A binder at this site must cover exposed hydrophobic side chains on helices while accommodating nearby polar groups and a lysine-rich strand. The target is an ArnR1-like winged helix-turn-helix domain-containing protein from unclassified Candidatus Bathyarchaeota, and the binder is a nanobody.

Target sequence: MKETYKKSDWIRPFNVVISSDINIRILSTIDKLGKISDKELLELSRARNKGIFEYNMTQLIRLRLINSKTPYYLTKLGKEITNRLKTVLP

Starting nanobody: QVQLVESGGGSVQAGGSLRLSCAASGNISNIKIMGWFRQGPGKEREGVASIILSGGGTYYTDSVKGRFTISQDNAKNTIYLQMNSLKPEDTAMYFCAGFEVRVTPSGEFTFTTYWGRGTQVTVSS

The predicted pose of the binder on its target:
Amino acid sequence: MKETYKKSDWIRPFNVVISSDINIRILSTIDKLGKISDKELLELSRARNKGIFEYNMTQLIRLRLINSKTPYYLTKLGKEITNRLKTVLP
Amino acid sequence: QVQLVESGGGSVQAGGSLRLSCAASGNISNIKIMGWFRQGPGKEREGVASIILSGGGTYYTDSVKGRFTISQDNAKNTIYLQMNSLKPEDTAMYFCAGFEVRVTPSGEFTFTTYWGRGTQVTVSS
Repeated sequence: MKETYKKSDWIRPFNVVISSDINIRILSTIDKLGKISDKELLELSRARNKGIFEYNMTQLIRLRLINSKTPYYLTKLGKEITNRLKTVLP
Repeated sequence: QVQLVESGGGSVQAGGSLRLSCAASGNISNIKIMGWFRQGPGKEREGVASIILSGGGTYYTDSVKGRFTISQDNAKNTIYLQMNSLKPEDTAMYFCAGFEVRVTPSGEFTFTTYWGRGTQVTVSS
């Protein structure tokens, strides 16, 4: 069975998100808990250190997947990508 | 254009083990994620385990964590599901899935899901 649809504005954001488990954990944590502080998100991301966490956060913000200031929440695009990942990652 | 072929299903007593295989062939270069889904009698299909092929990140539904392990063999374009400590509630048809992500020349971003035919796993008490 084959499911396809057109969503050209996802090209770069989707590839960046799946390049690192930290990105996936950040997005899913924000989706599950709603608005969240950077202290809580750092802890739940399981990033090895604050520098790695901040690098990944900067990328997600640049791609407009999350808002730029605490408390963090998913943008419309961030929610759409996160919802797609939920259908393929248990 | 993409073919997924499962094997390794069968009948086993509770507590036993089985190993499922899924071999991918065809135009598979854009398959980014592969995984196992299952459908038990009278139930909806549910995700069991998935692997992101490029980095090897693995994801499991809660009911199988610690008992099932998904893995890949890149040389054979094959993923596996090692199922240990099997329970009767694991009885289901198990499907391999491949998730393709493409950018067309026109800039369209497409998701395509390919499914195998399924392999039956039956766990008796």

All structures and binding changes here are computed, not measured. Numbering runs sequentially along each chain, without an antibody scheme. Each candidate is built on the baseline, the best design so far, and its mutations carry forward only if it becomes the new baseline.

Problem: What do Y59I in CDR2 and T113S in CDR3 do?

Solution: Predicted binding is greatly reduced. The binder's Tyr59 hydrogen-bonds to target Asp21 and rests against Ile24, Leu89 and Pro90, whereas its Thr113 only grazes the target. The candidate cannot be placed reliably, but losing the tyrosine's ring and hydroxyl is the likelier cause.

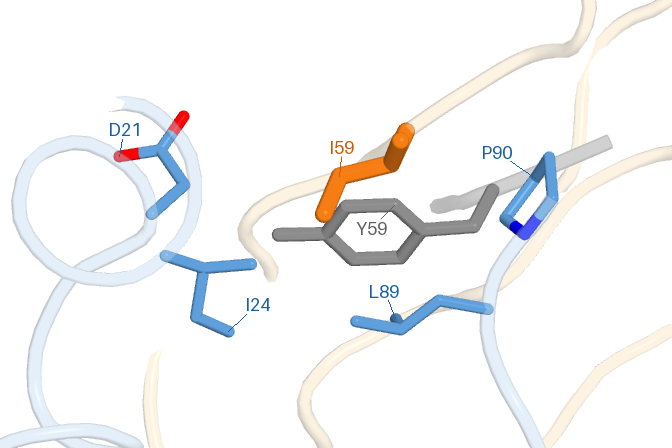
Y59I is shown with target Asp21, Ile24, Leu89 and Pro90, the old side chain gray, the new orange and the target blue. Only one of the repeated predictions is pictured each time, with dashes for its possible hydrogen bonds; the text counts only contacts that most of the models share.

Problem: How does Y59G fare with E108W in CDR3?

Solution: The pair is predicted to destabilize the complex severely. Glycine removes the tyrosine side chain, and tryptophan cannot reproduce the salt bridge from binder Glu108 to target Lys6. Either loss could matter, and no dependable pose emerges.

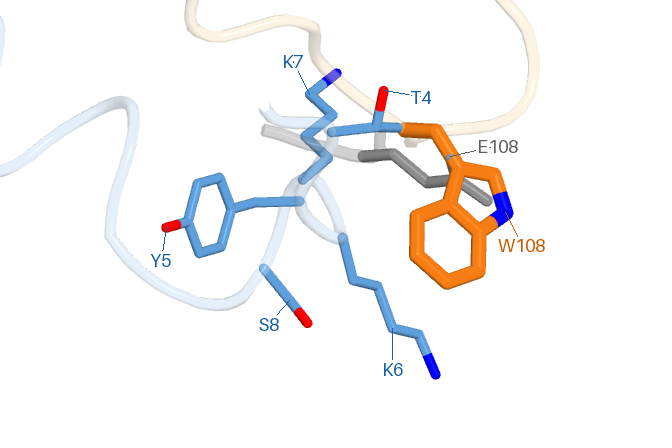
E108W is shown beside target residues Thr4 through Ser8.

Problem: What follows from I52V in CDR2 and F111T in CDR3?

Solution: The candidate is inferior by the score. Binder Ile52 makes only glancing contact, but Phe111 lies against the target's Tyr5, Phe14 and Arg84. The new arrangement is uncertain, though a small, polar threonine probably cannot fill the ring's space.

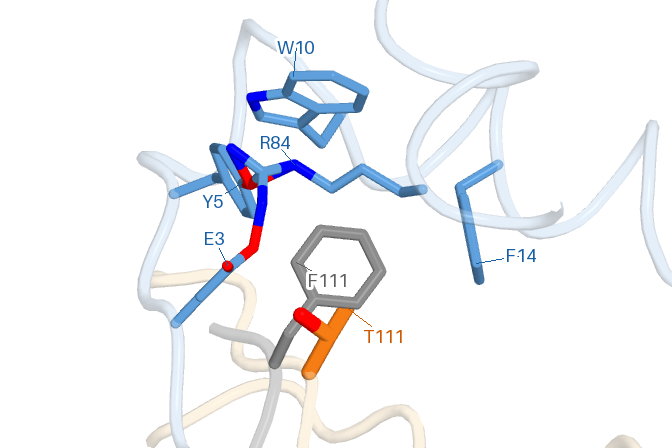
F111T is shown with target Tyr5, Trp10, Phe14 and Arg84.

Problem: What happens with F109L and T112V, both in CDR3?

Solution: Predicted binding is improved, and this becomes the baseline. Leu109 gives up phenylalanine's backbone hydrogen bond to target Lys7, keeps contact with Trp10 and Ile11, reaches Phe14 and bonds through its backbone to Arg84. Binder Val112 loses threonine's contact with target Lys2. The new fit at 109 may explain the gain, but neither mutation is tested alone.

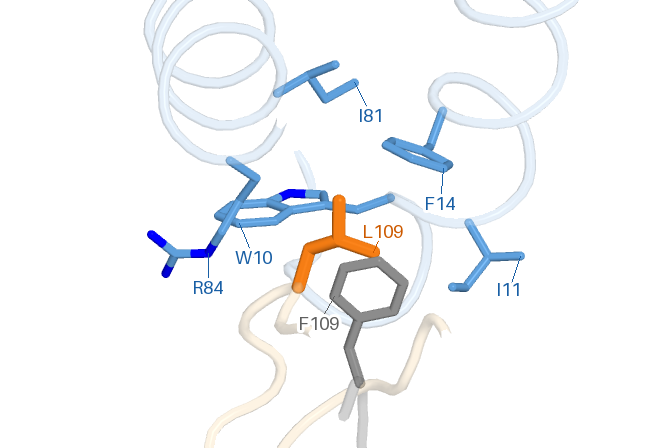
F109L is shown near target Trp10, Ile11, Phe14 and Arg84, with the old binder overlaid on the new pose.

Problem: How do S50L in CDR2 and G107R in CDR3 compare with this baseline?

Solution: They are far inferior by the score. Binder Ser50 hydrogen-bonds to the backbone of target Val88 and touches Leu89, while binder Gly107 is peripheral. Leucine's side chain cannot make that bond and may crowd the site, although the model settles on no clear pose.

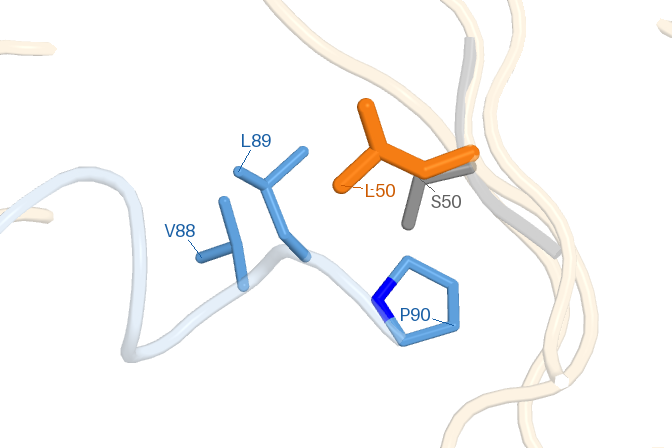
S50L is shown with target Val88, Leu89 and Pro90.

Problem: What is the effect of F99R and L109Y in CDR3?

Solution: Predicted binding is sharply reduced. In the baseline, Phe99 covers target Val88, and Leu109 meets target Trp10, Ile11 and Phe14. Placing a charge against valine is a plausible cost, but there is no trustworthy structure to confirm it.

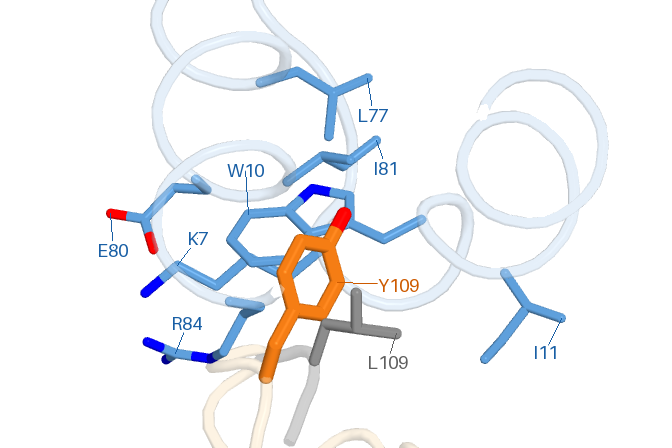
L109Y is overlaid on the earlier pose near target Trp10, Ile11 and Arg84.

Problem: What about S50N with F99M?

Solution: These are predicted to destabilize the complex greatly. Both original residues contact target Val88, and the candidate's placement is unresolved. Asparagine is still polar and methionine still hydrophobic, so size and shape may matter here.

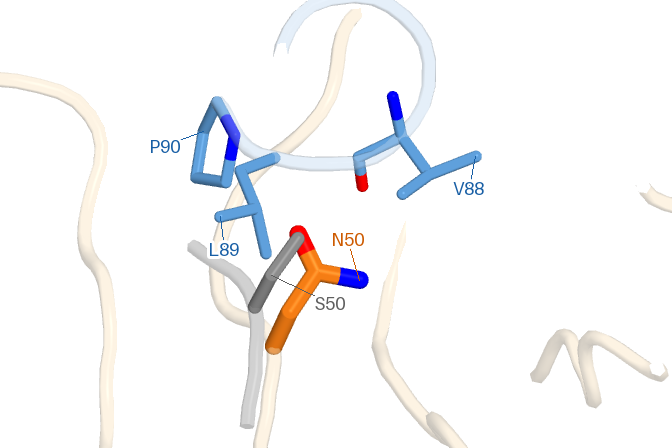
S50N is shown beside target Val88, Leu89 and Pro90.

Problem: How does I33L in CDR1 fare with L109F?

Solution: The candidate is much inferior by the score. Binder Ile33 sits against target Val88 and Leu89, and no reliable pose shows what leucine does instead. Since the starting design accommodates Phe109, suspicion falls on the altered branching at 33, without proof.

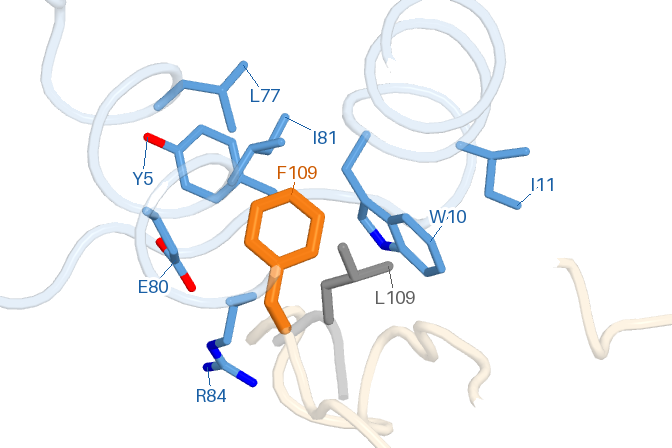
L109F is shown among target Trp10, Ile11, Ile81 and Arg84.

Problem: What do K32R in CDR1 and L109Y do together?

Solution: They are predicted to stabilize the complex and give the new baseline. Where Lys32 only brushes target Asn15 and Ile18, Arg32 hydrogen-bonds to the first and packs against the second, plausibly through its longer reach. Tyr109 bonds backbone to backbone with target Lys7 and contacts Ile11 and Arg12, leaving Arg84. The pose shifts, bringing binder Ile33 to target Ile18 and binder Thr110 to target Lys6. L109Y also appears in the losing F99R candidate, so its partner mutation matters.

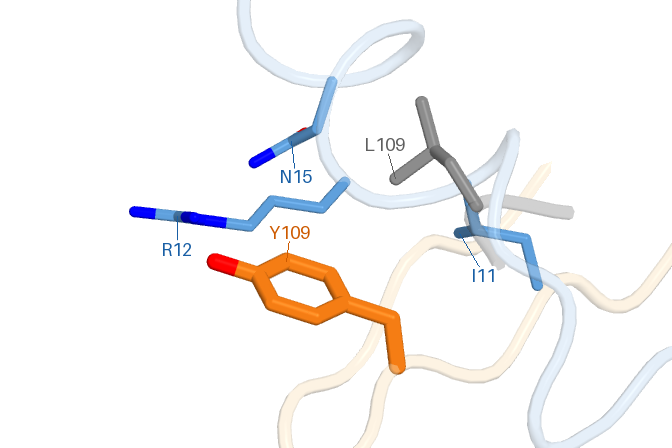
L109Y is shown near target Ile11, Arg12 and Asn15, with the old binder overlaid on the new pose.

Problem: What results from R32H and V112Y?

Solution: Predicted binding is much reduced. The shorter His32 loses the bond to target Asn15 and scarcely reaches Ile18. Val112, which in this baseline rests on target Lys2 and Thr4, gives way to a tyrosine with no lasting contact. The pose moves, and both losses may contribute.

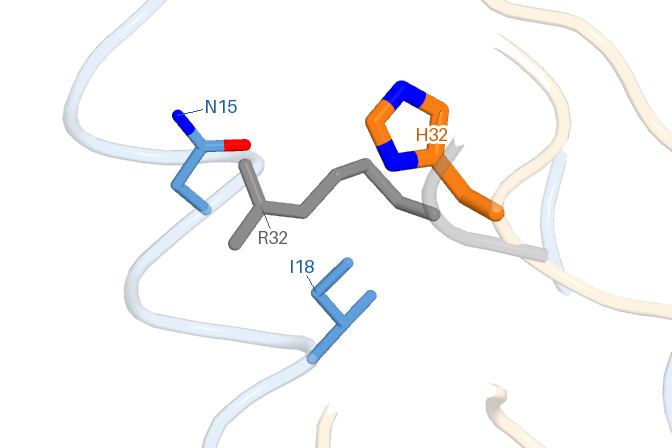
R32H is shown with target Asn15 and Ile18.

Problem: How does the complex respond to S50A and V112R?

Solution: The pair is predicted to destabilize it strongly. Ala50 still touches target Leu89 but lacks the hydroxyl that bonds to Val88. In the shifted pose, binder Arg112 finds no stable partner, perhaps because it fits poorly beside target Lys2.

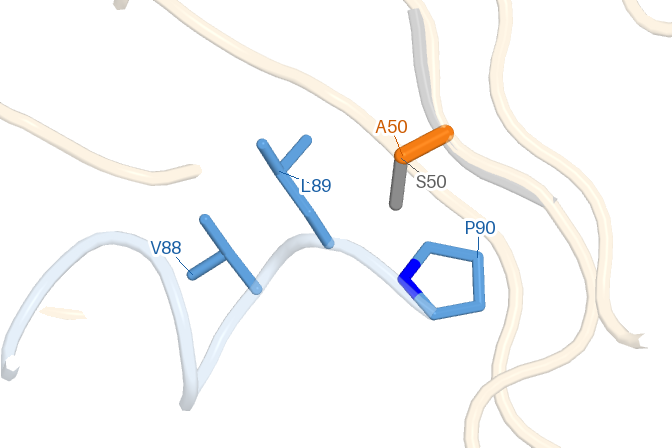
S50A is shown near target Val88, Leu89 and Pro90, with the old binder overlaid on the new pose.

Problem: What changes with Y59W and, in CDR3, T110I?

Solution: The candidate is far inferior by the score. Trp59 covers target Ile24, Leu89 and Pro90 but touches Asp21 without hydrogen-bonding, and binder Ile110 loses threonine's contact with target Lys6. A larger ring apparently does not make up for these losses.

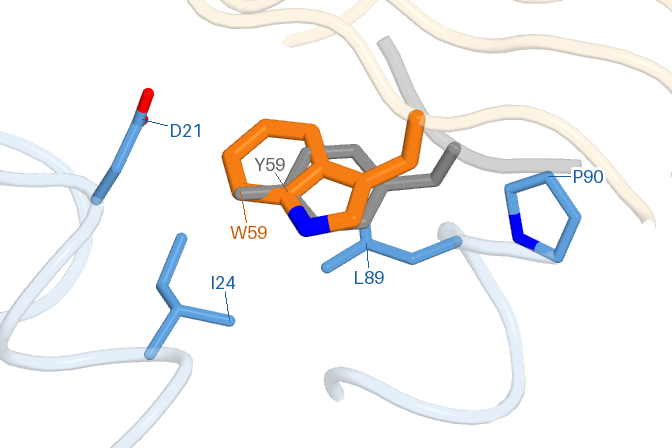
Y59W is shown with target Asp21, Ile24, Leu89 and Pro90.

Problem: What comes of S50F with F111V?

Solution: Predicted binding is heavily reduced. The baseline's Phe111 pairs its backbone with target Tyr5 and nestles among Tyr5, Trp10, Ile11 and Phe14. Valine probably underfills that space, while binder Phe50 replaces a hydrogen-bonding group with bulk. No credible pose is available to check either idea.

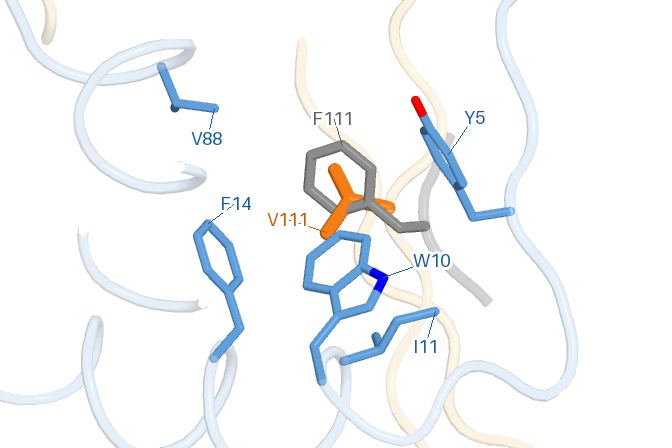
F111V is overlaid on the earlier pose near target Tyr5, Trp10, Ile11 and Phe14.

Problem: How do Y59F and V112H fare?

Solution: They are predicted to destabilize the complex greatly. Phe59 retains ring packing but cannot hydrogen-bond to target Asp21, and binder His112 only skims target Met1 and Lys2. As the pose shifts, binder Arg32 also loses its bond to target Asn15. The tyrosine hydroxyl seems valuable, though its effect is not isolated.

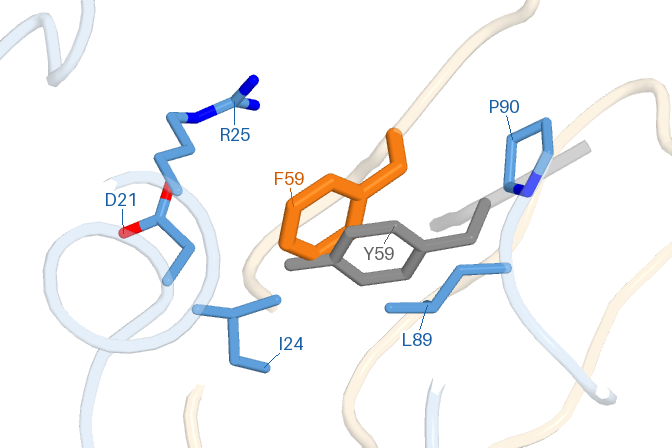
Y59F is shown with target Asp21, Ile24, Arg25, Leu89 and Pro90.

Problem: What is the outcome of Y109D with F111I?

Solution: By the score, this candidate is far inferior. Asp109 gains hydrogen bonds to target Ser8 and the backbone of Trp10 and Ile11, while binder Ile111 meets target Trp10 and Val88. However, the rearranged binder loses its backbone pairing with target Tyr5 and Lys7, which, with the lost aromatic packing, probably outweighs the new bonds.

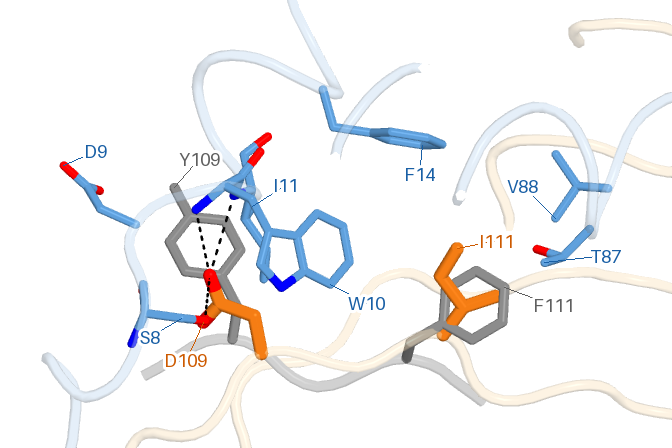
Y109D and F111I are shown near target Ser8, Trp10, Ile11 and Val88, with the old binder overlaid on the new pose.

Problem: What do R32F and Y109I do?

Solution: Predicted binding is steeply reduced. Phe32 keeps contact with target Ile18 but offers no hydrogen bond to Asn15. In an altered pose, binder Ile109 leaves target Lys7, Ile11 and Arg12 for Ile81 and Arg84. Either change could be responsible.

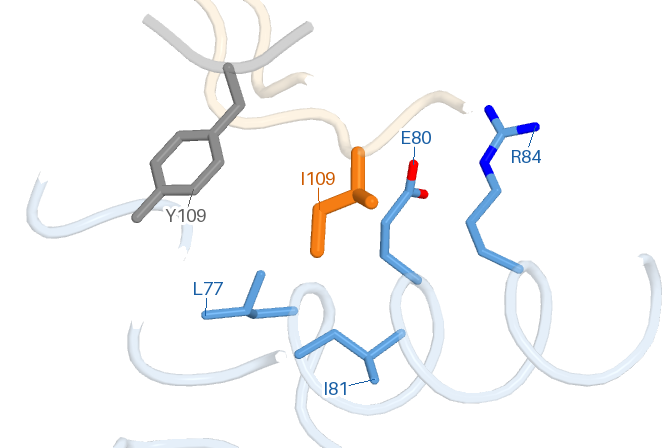
Y109I is shown near target Ile81 and Arg84, with the old binder overlaid on the new pose.

Problem: How does V101F in CDR3 combine with Y109L?

Solution: The combination is predicted to destabilize the complex severely. Binder position 101 moves from target Asn15 to Phe14, and Leu109 trades its bond with target Lys7 for one with Arg84. Leucine serves in an earlier baseline, so the bulkier Phe101 or the changed context may be the cause.

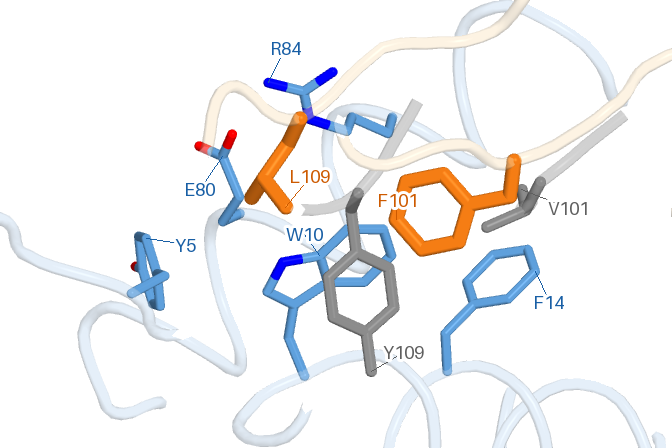
Y109L and V101F are shown near target Trp10, Phe14, Glu80 and Arg84, with the old binder overlaid on the new pose.

Problem: What happens with T110R and T113I?

Solution: Predicted binding is essentially unchanged, so the baseline stays. Ile113 keeps the backbone bond to target Glu3 and adds packing against Tyr5, while binder Trp115 gains a bond to that same glutamate. Against this, Arg110 puts positive charge beside target Lys6, and Tyr109 loses its bond to target Lys7. Gains and losses may cancel.

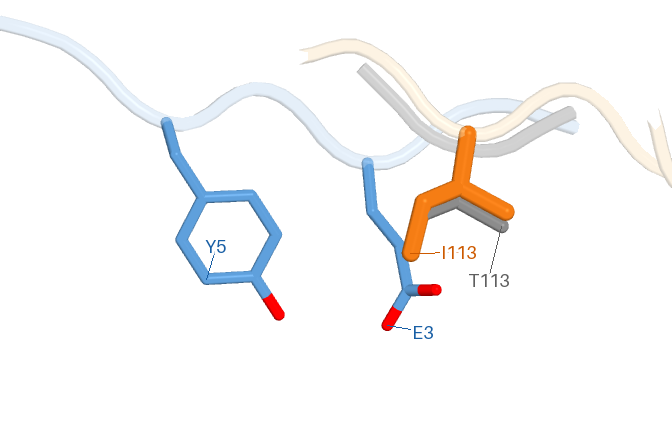
T113I is shown with target Glu3 and Tyr5.

Problem: What follows from S50R and F99R?

Solution: The candidate is greatly inferior by the score. Both mutations put long, charged side chains where serine and phenylalanine meet the target's Val88 and Leu89 patch. That hydrophobic surface probably suits them poorly, though the resulting geometry is uncertain.

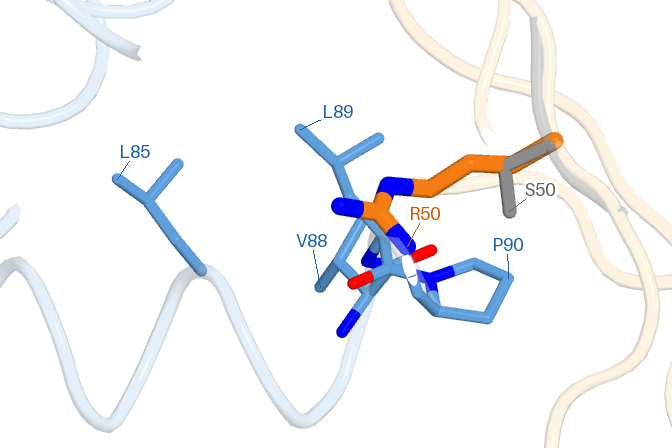
S50R is overlaid on the earlier pose near target Leu85, Val88, Leu89 and Pro90.

The best design carries K32R, F109Y and T112V relative to the start. Its predicted binding is greatly improved, and its interface is modelled with confidence.

Final sequence: QVQLVESGGGSVQAGGSLRLSCAASGNISNIRIMGWFRQGPGKEREGVASIILSGGGTYYTDSVKGRFTISQDNAKNTIYLQMNSLKPEDTAMYFCAGFEVRVTPSGEYTFVTYWGRGTQVTVSS

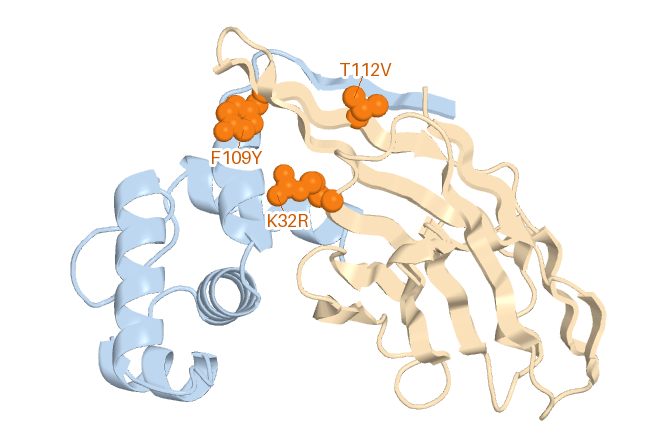
The whole final complex is shown with the target pale blue, the binder pale orange and side chains that differ from the start as orange spheres.

The predictions favor a binder that runs along the target's N-terminal strand, with Tyr109, Phe111, Thr113 and Trp115 pairing backbones with target Lys7, Tyr5, Glu3 and Met1, respectively. They favor an aromatic ring at 111 and a compact valine at 112, while the preference at 109 depends on context, with tyrosine favored alongside Arg32.

Elsewhere they favor hydrophobic packing edged by hydrogen bonds: arginine at 32 for target Asn15, tyrosine at 59 for target Asp21, a small serine at 50 for the backbone of target Val88, and binder Ile33 and Phe99 over the target's Val88 and Leu89 patch. Because mutations come in pairs, these preferences are inferences. The predictions disfavor removing the hydroxyls at 50 and 59, shrinking 111, enlarging 112 and bringing charge against that hydrophobic patch.